Designing a nanobody against 3-hydroxyacyl-CoA dehydrogenase

The target was a 3-hydroxyacyl-CoA dehydrogenase from Microbacteriaceae, possibly a single domain of it.

Target sequence: MISFPAVVDILDTDQPFTEAQSILESLTLCVLEVLAGVRDLDQVARWVSEDVYHHLMQRVVLSARARQVKGERLIRPTFTIGRTVHSEPVPGVIEGVVIVHGKARTRAVALRLERLETRWRASAINVL

Starting nanobody (both chains numbered sequentially): EVQLVESGGGLVQAGGSLRLSCAASGSISSSYGVGWYRQAPGKQRVVVASIHRRDSTYYSNSVKGRFTISRDNAKNTVYLQMNSLKPEDTAVYYCWLLSRSYRAYWGQGTQVTVSS

Computed backbone of the complex, before any changes:
């Protein structure tokens, strides 16, 4: 059984499909780690669209600058998944929101996943 | 450490064009990417455009179709061609670079003023 937050193992498996909730939650944790500066952005690159990749890169810049201005070090965050809701508005598309509790605050992450052959790819990710 | 120096800003009439340049003291091809933010008076910095080290590009919706980001890796320079400028484009434009060690670098900014 693949445990959270082992999203890299899930995203790199050649298994045809995994559950939508598991994919949403695992990708969310990876993205938050990327934004925190503790996960390589290229580790999620194959699981996101080009537009999402650039959105994430720009959010990494904003987060890195905020840390630099405040003099904060890179710290691996601790996250707890609160609630995940999702729907299939059309076949091959999943829209979901993952609630994530961090030490200082709770965040909502909205994702749109689109099905490719044997895997899902995020076409939109918004960290709210 | 990387230093970034922007140039090419100025005053232009609406509908006009400007080309911004950003010279980097370090390799831009080995970074995650480079790009531009802008900050209008009284507002927060917002994304304009970025280019990944493998040349894929991104534009915010407000500039898509009017602005073009490009780079010259041999000169370590990033460009922003700005066409069909609008008064809403008035801002200080900042070049940025994200290193592989997750350090963000910003230039001093260059003022772009678009008069109606």
């Amino acid at each position: 059984m693949i445990s959270f937050p082992a999203v890299v193992d899930i995203l790199d498996t050649d298994q045809p499909f995994t559950e939508a909730q598991s994919i949403l939650e695992s990708l969310t944790l990876c993205v938050l780690e990327v934004l925190a500066g503790v996960r390589d952005l290229d580790q999620v690159a194959r699981w996101v669209s080009e537009d999402v990749y650039h959105h994430l890169m720009q959010r990494v810049v904003l987060s890195a600058r905020a840390r630099q201005v405040k003099g904060e070090r890179l710290i691996r965050p601790t996250f707890t998944i609160g609630r995940t809701v999702h729907s299939e508005p059309v076949p091959g598309v999943i829209e979901g929101v993952v609630i994530v509790h961090g030490k200082a605050r709770t965040r909502a992450v909205a994702l749109r996943l689109e099905r490719l052959e044997t895997r899902w790819r995020a076409s939109a990710i918004n960290v709210l | 450490e990387v230093q970034l120096v922007e140039s090419g800003g100025g005053l232009v009439q609406a509908g006009g064009s400007l080309r911004l340049s950003c010279a980097a003291s370090g390799s831009i091809s080995s970074s995650y990417g480079v790009g531009w933010y802008r900050q209008a008076p009284g507002k927060q910095r917002v994304v304009v455009a970025s280019i990944h080290r493998r040349d894929s590009t991104y534009y915010s919706n407000s500039v898509k179709g009017r602005f073009t980001i490009s780079r010259d890796n041999a000169k370590n320079t990033v460009y922003l061609q700005m066409n069909s400028l609008k008064p809403e484009d008035t801002a200080v434009y900042y070049c940025w670079l994200l290193s592989r060690s997750y350090r963000a670098y910003w230039g001093q900014g260059t003022q772009v003023t678009v008069s109606s």

All structures and changes in binding described here were computed from modelled interfaces, and none was measured.

The first trial, Y58R, ranked lower than the starting design, which remained the parent. The binder's Tyr58, in CDR2, had packed against the target's His54 and Gln58, and with arginine there the model found no reliable binding pose. A flexible, charged side chain probably made a poor replacement for a flat ring on this helical surface.

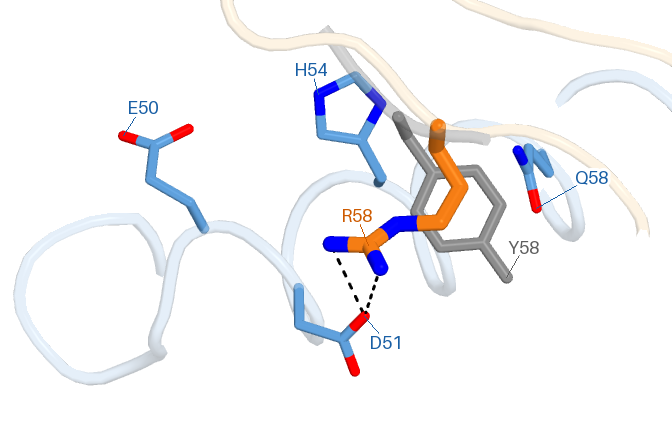
Y58R beside the target's Glu50, Asp51, His54 and Gln58, with the old side chain gray, the new one orange and target residues blue. Here and below, any dashes link polar atoms that lie close in one sampled model; the text goes by what most predictions agree on, which may be fewer bonds.

Y32W was strongly disfavored by the calculation. In CDR1, Tyr32 had lain against the target's Asp40, Leu41 and Asp42 and hydrogen bonded to Asp40. Tryptophan is larger and lacks the hydroxyl, and either difference might explain why the variant could not be placed with confidence.

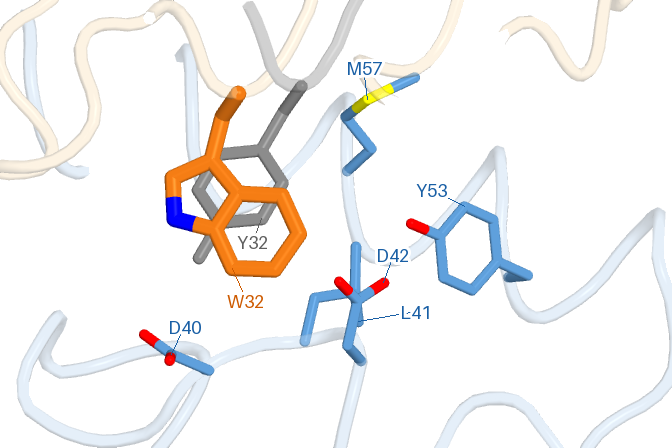
Y32W with the target's Asp40, Leu41, Asp42, Tyr53 and Met57.

For S50Y/W96Y, the predicted effect was strongly negative, and no dependable complex emerged. Ser50 in CDR2 had hydrogen bonded to the target's His54 and Gln58, while Trp96 in CDR3 had covered the target's Met57, Gln58 and Val61. Both sites faced the same helix, and the trial could not separate their effects.

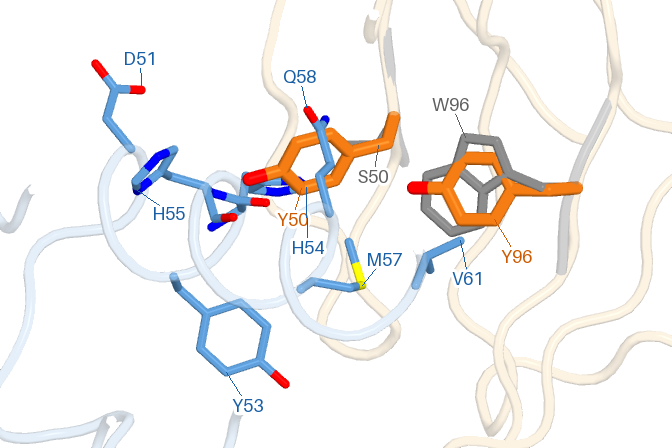
S50Y/W96Y laid onto the parent's pose, near the target's His54, Met57, Gln58 and Val61.

G33Y/Y102M also ranked far lower. Gly33 in CDR1 had only grazed the target's Met57. Tyr102 in CDR3 had packed against the target's Gly37 and Arg39 and hydrogen bonded to the backbone from Arg39 to Leu41. Added bulk at the first site or lost polar bonding at the second might have been responsible, but the pose was too uncertain to tell.

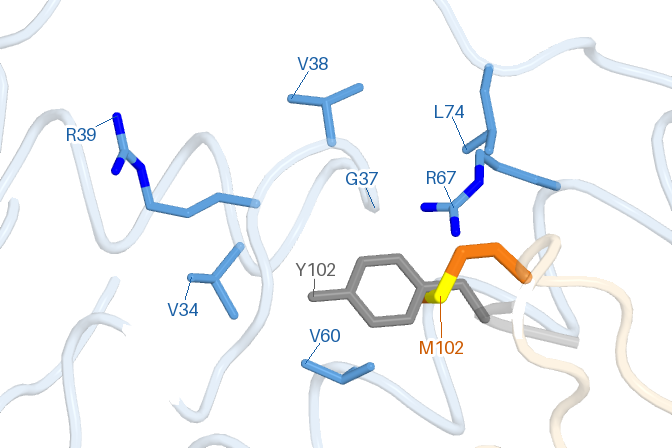
Y102M near the target's Val34, Gly37, Val38 and Arg39.

S50R was expected to hurt binding badly. Changing Ser50 alone removed the hydroxyl that bonded to the target's His54 and Gln58, and left no credible pose. A serine that reaches its partners must sit close to them, so there was probably little room for a long, charged arginine.

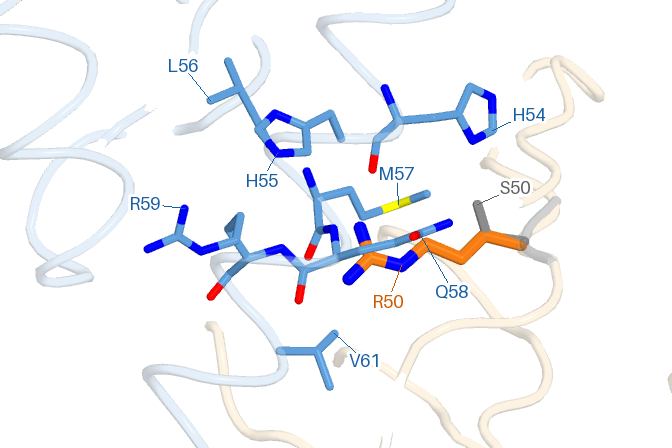
S50R laid onto the parent's pose, near the target's His54, Met57 and Gln58.

Y32K/R53H/Y58W ranked higher and became the parent. Lys32 traded the tyrosine's contacts for a salt bridge to the target's Asp42. The binder's Arg53, in CDR2, had previously paired with that aspartate, whereas His53 merely brushed the target's Tyr53. Trp58 kept the aromatic packing on the target's His54 and Gln58.

Elsewhere, the framework residues Arg45 and Val47 gained packing on the target's Arg65 and Leu62, respectively, while the binder's His52 lost its hydrogen bond to the target's Tyr53. The acidic patch thus received its positive partner from a new position, although no single substitution could be credited with the gain.

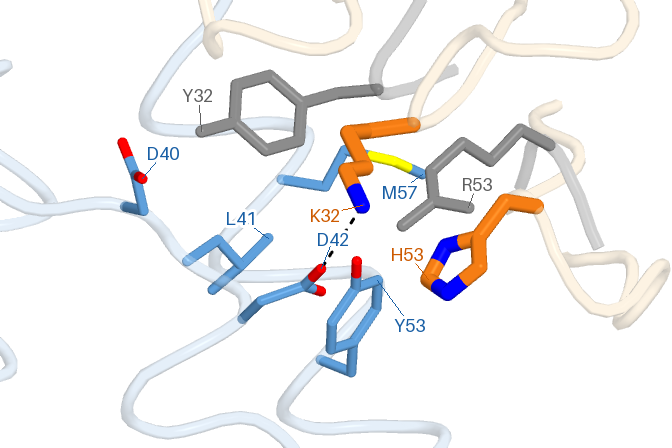
Y32K/R53H with the target's Asp40, Leu41, Asp42 and Tyr53.

The calculation favored H52S/R54K, and both CDR2 substitutions were carried forward. Ser52 packed on the target's Tyr53 as the histidine had. Lys54 hardly reached the target's Glu50, giving up the salt bridge made by Arg54. Meanwhile, the binder's His53 settled against the target's Tyr53, and the backbone of Lys32 hydrogen bonded to it. The smaller serine may have let these neighbors approach, but the paired change left that unproven.

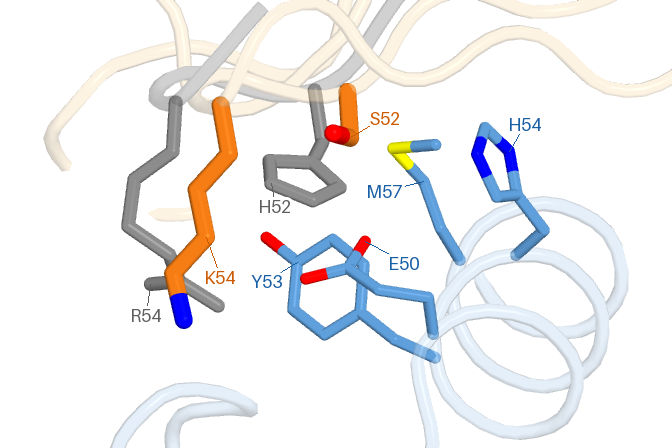
H52S/R54K with the target's Glu50, Tyr53, His54 and Met57.

S50W/W58S/L98I ranked far below the new parent, with no trustworthy pose. It replaced the hydrogen-bonding Ser50 with a large ring, stripped away the Trp58 ring that covered the target's His54 and Gln58, and altered Leu98, a CDR3 contact with the target's Met57. Although serine and tryptophan had simply swapped places, their jobs were probably not interchangeable.

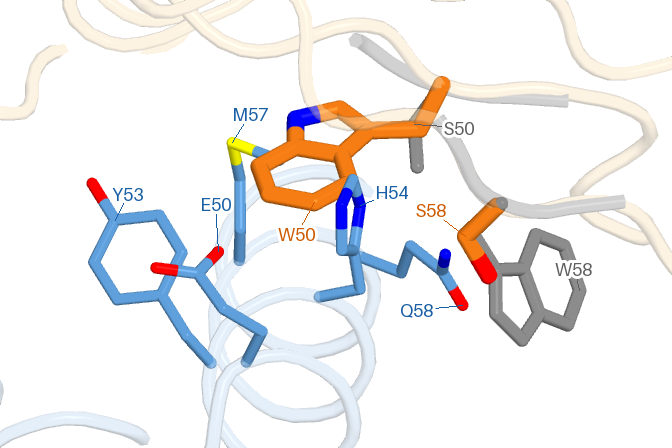
S50W/W58S laid onto the parent's pose, near the target's Tyr53, His54, Met57 and Gln58.

The predicted effect of S52F was negative. Ser52 had rested on the target's Tyr53, whereas phenylalanine packed on the target's His54 and Met57. Hydrogen bonds disappeared around it, from the binder's Ser50 to Gln58, from Ser56 to Glu50, and from the Lys32 backbone to Tyr53. The ring seems to have gained its own contacts by displacing those of its neighbors.

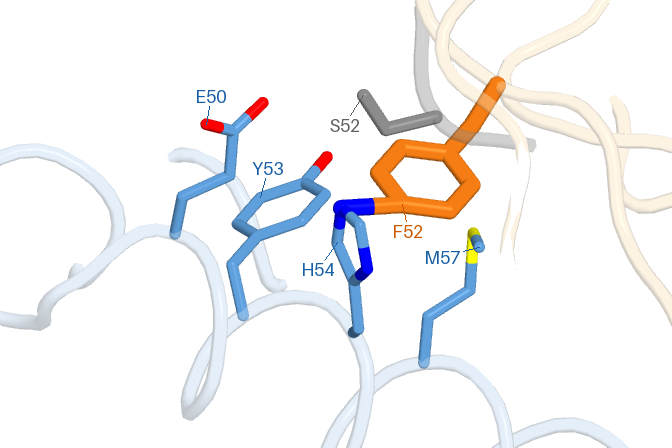
S52F with the target's Glu50, Tyr53, His54 and Met57.

S52A ranked about level with the parent, so serine stayed. Alanine packed on the target's Tyr53, His54 and Met57. The Lys32 backbone bond to Tyr53 was lost here too, but the bonds from Ser50 and Ser56 survived. Together with the phenylalanine result, this suggested that small size mattered more at position 52 than a hydroxyl did.

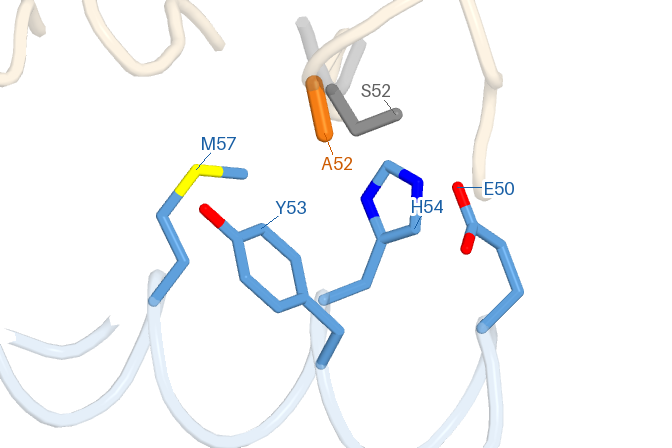
S52A with the target's Glu50, Tyr53, His54 and Met57.

S50G/L98M/Y102H was heavily disfavored, and the model could not settle on a complex. In this parent, Tyr102 lay along the target's Asp40, Leu41 and Asp42 and hydrogen bonded to Asp42, while Leu98 touched the target's Met57. Glycine could hardly have crowded the interface, so if position 50 contributed, the likelier causes were lost hydrogen bonds or a looser backbone.

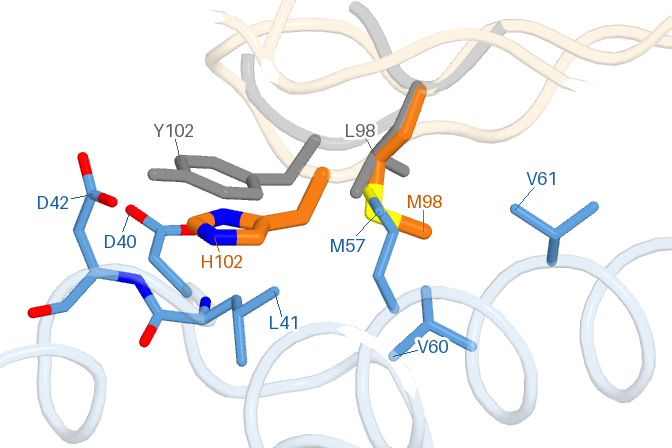
Y102H/L98M laid onto the parent's pose, near the target's Asp40, Leu41, Asp42 and Met57.

Y102N was expected to help greatly and became the parent. Asparagine gave up the tyrosine's contacts with the target's Asp42, but still packed on Asp40 and hydrogen bonded to the backbone of Leu41. The binder's Lys32 now bridged both aspartates and packed on Leu41 and Asp42.

A plausible reading is that the short amide kept a hold on the target's backbone while clearing space for the lysine. The gain came even though the binder's Lys32, Ser52 and His53 all loosened their contact with the target's Tyr53.

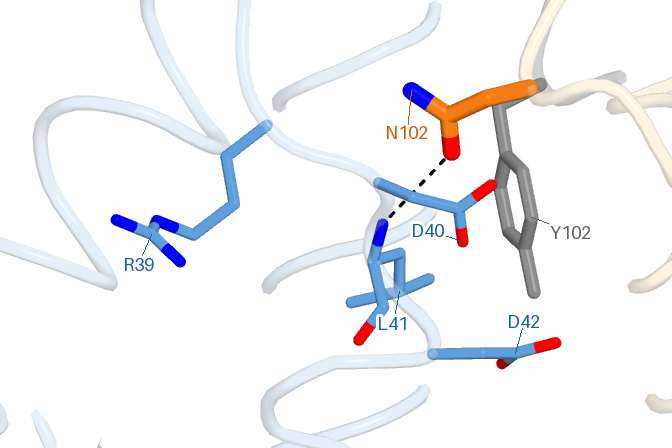
Y102N with the target's Arg39, Asp40, Leu41 and Asp42.

K32I/S52D/L98I ranked lower. Ile32 retained packing on the target's Leu41 but could not form the lysine's salt bridges. The binder's Asp52 pressed more closely than serine on the target's Tyr53 and His54, and Ile98 touched the target's Met57 and Val60 just as leucine had. Arg100 in CDR3 picked up a salt bridge to the target's Asp42, while Ser50 and Trp96 lost contact with the target's Gln58. Losing the lysine's charge was a likely cost, though it was not isolated.

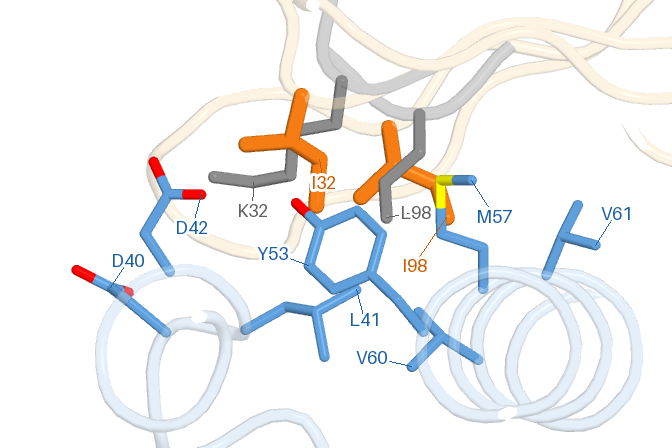
K32I/L98I with the target's Asp40, Leu41, Asp42, Met57 and Val60.

For S50L/S52K/N102I, the predicted effect was sharply negative, and the pose was unresolved. Leucine could not replace the bonds from Ser50 to the target's His54 and Gln58, nor could isoleucine replace the bond from Asn102 to the target's Leu41 backbone. Lysine also put a long side chain at position 52, where small ones had fared best. Any of these could have contributed.

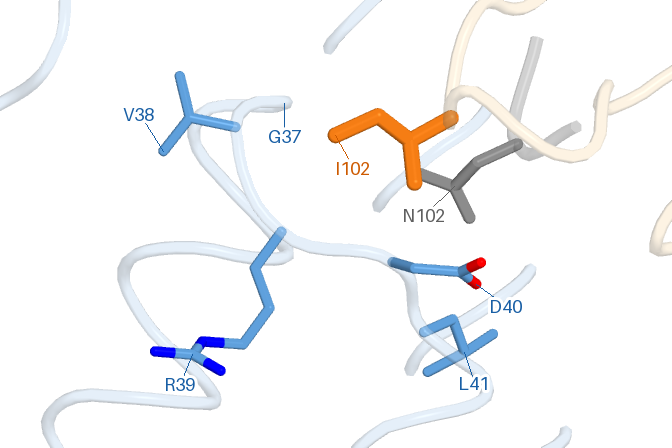
N102I near the target's Gly37, Arg39, Asp40 and Leu41.

K32Y, which restored the starting residue, was disfavored. Tyrosine packed on the target's Leu41 and Asp42 and hydrogen bonded to Asp42, but the salt bridges to both aspartates were gone. The binder's Asn102 also shifted its bond from the target's Leu41 backbone to that of Arg39. With Asn102 present, this single change supported the inference that the acidic patch suited a positive charge better than a well-packed neutral ring.

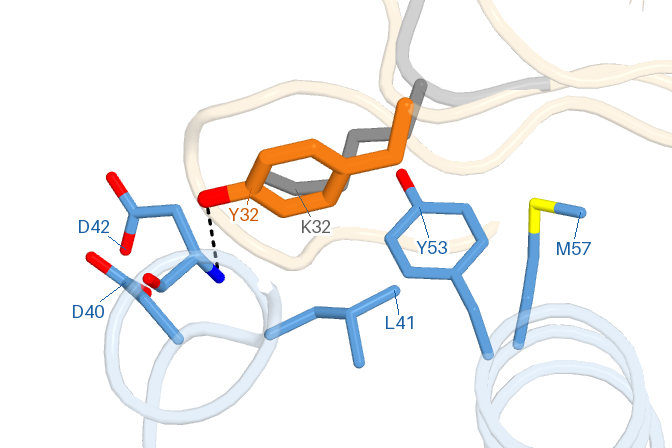
K32Y with the target's Asp40, Leu41, Asp42 and Tyr53.

The best design overall carried Y32K/H52S/R53H/R54K/Y58W/Y102N. It ranked far higher than the start, and its interface was predicted with confidence.

Final nanobody: EVQLVESGGGLVQAGGSLRLSCAASGSISSSKGVGWYRQAPGKQRVVVASISHKDSTWYSNSVKGRFTISRDNAKNTVYLQMNSLKPEDTAVYYCWLLSRSNRAYWGQGTQVTVSS

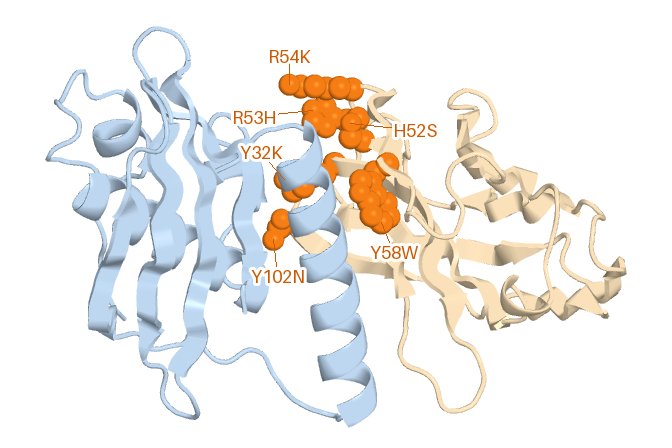
The final complex, with the target pale blue, the binder pale orange and side chains that differ from the start shown as orange spheres.

At the target's Asp40, Leu41 and Asp42, the predictions favor a lysine at binder position 32, where it can reach both acids, together with a short polar asparagine at 102 to bond to the backbone. Tyrosine ranked lower at either position when the other was filled this way.

Along the target's His54 and Gln58, they favor serine at binder position 50 and an aromatic ring at 58, with Ser56 bonding to the target's Glu50 and His54. Position 52 does best with a small residue such as serine or alanine. Arginine at 50 or 58, phenylalanine at 52 and tryptophan at 32 each ranked lower on their own and are best avoided. Every variant that replaced Ser50 fared far worse, although most carried other substitutions too.

Farther along the helix, the modelled interface uses the binder's Trp96 and Leu98 to cover the target's Met57, Val60 and Val61. The framework residues Tyr37, Arg45, Val47 and Trp106 extend the contact over the target's Leu62, Arg65 and nearby residues. None of these binder positions was varied alone, so retaining their largely hydrophobic packing is what the predicted structure supports, with less certainty about which side chains are essential.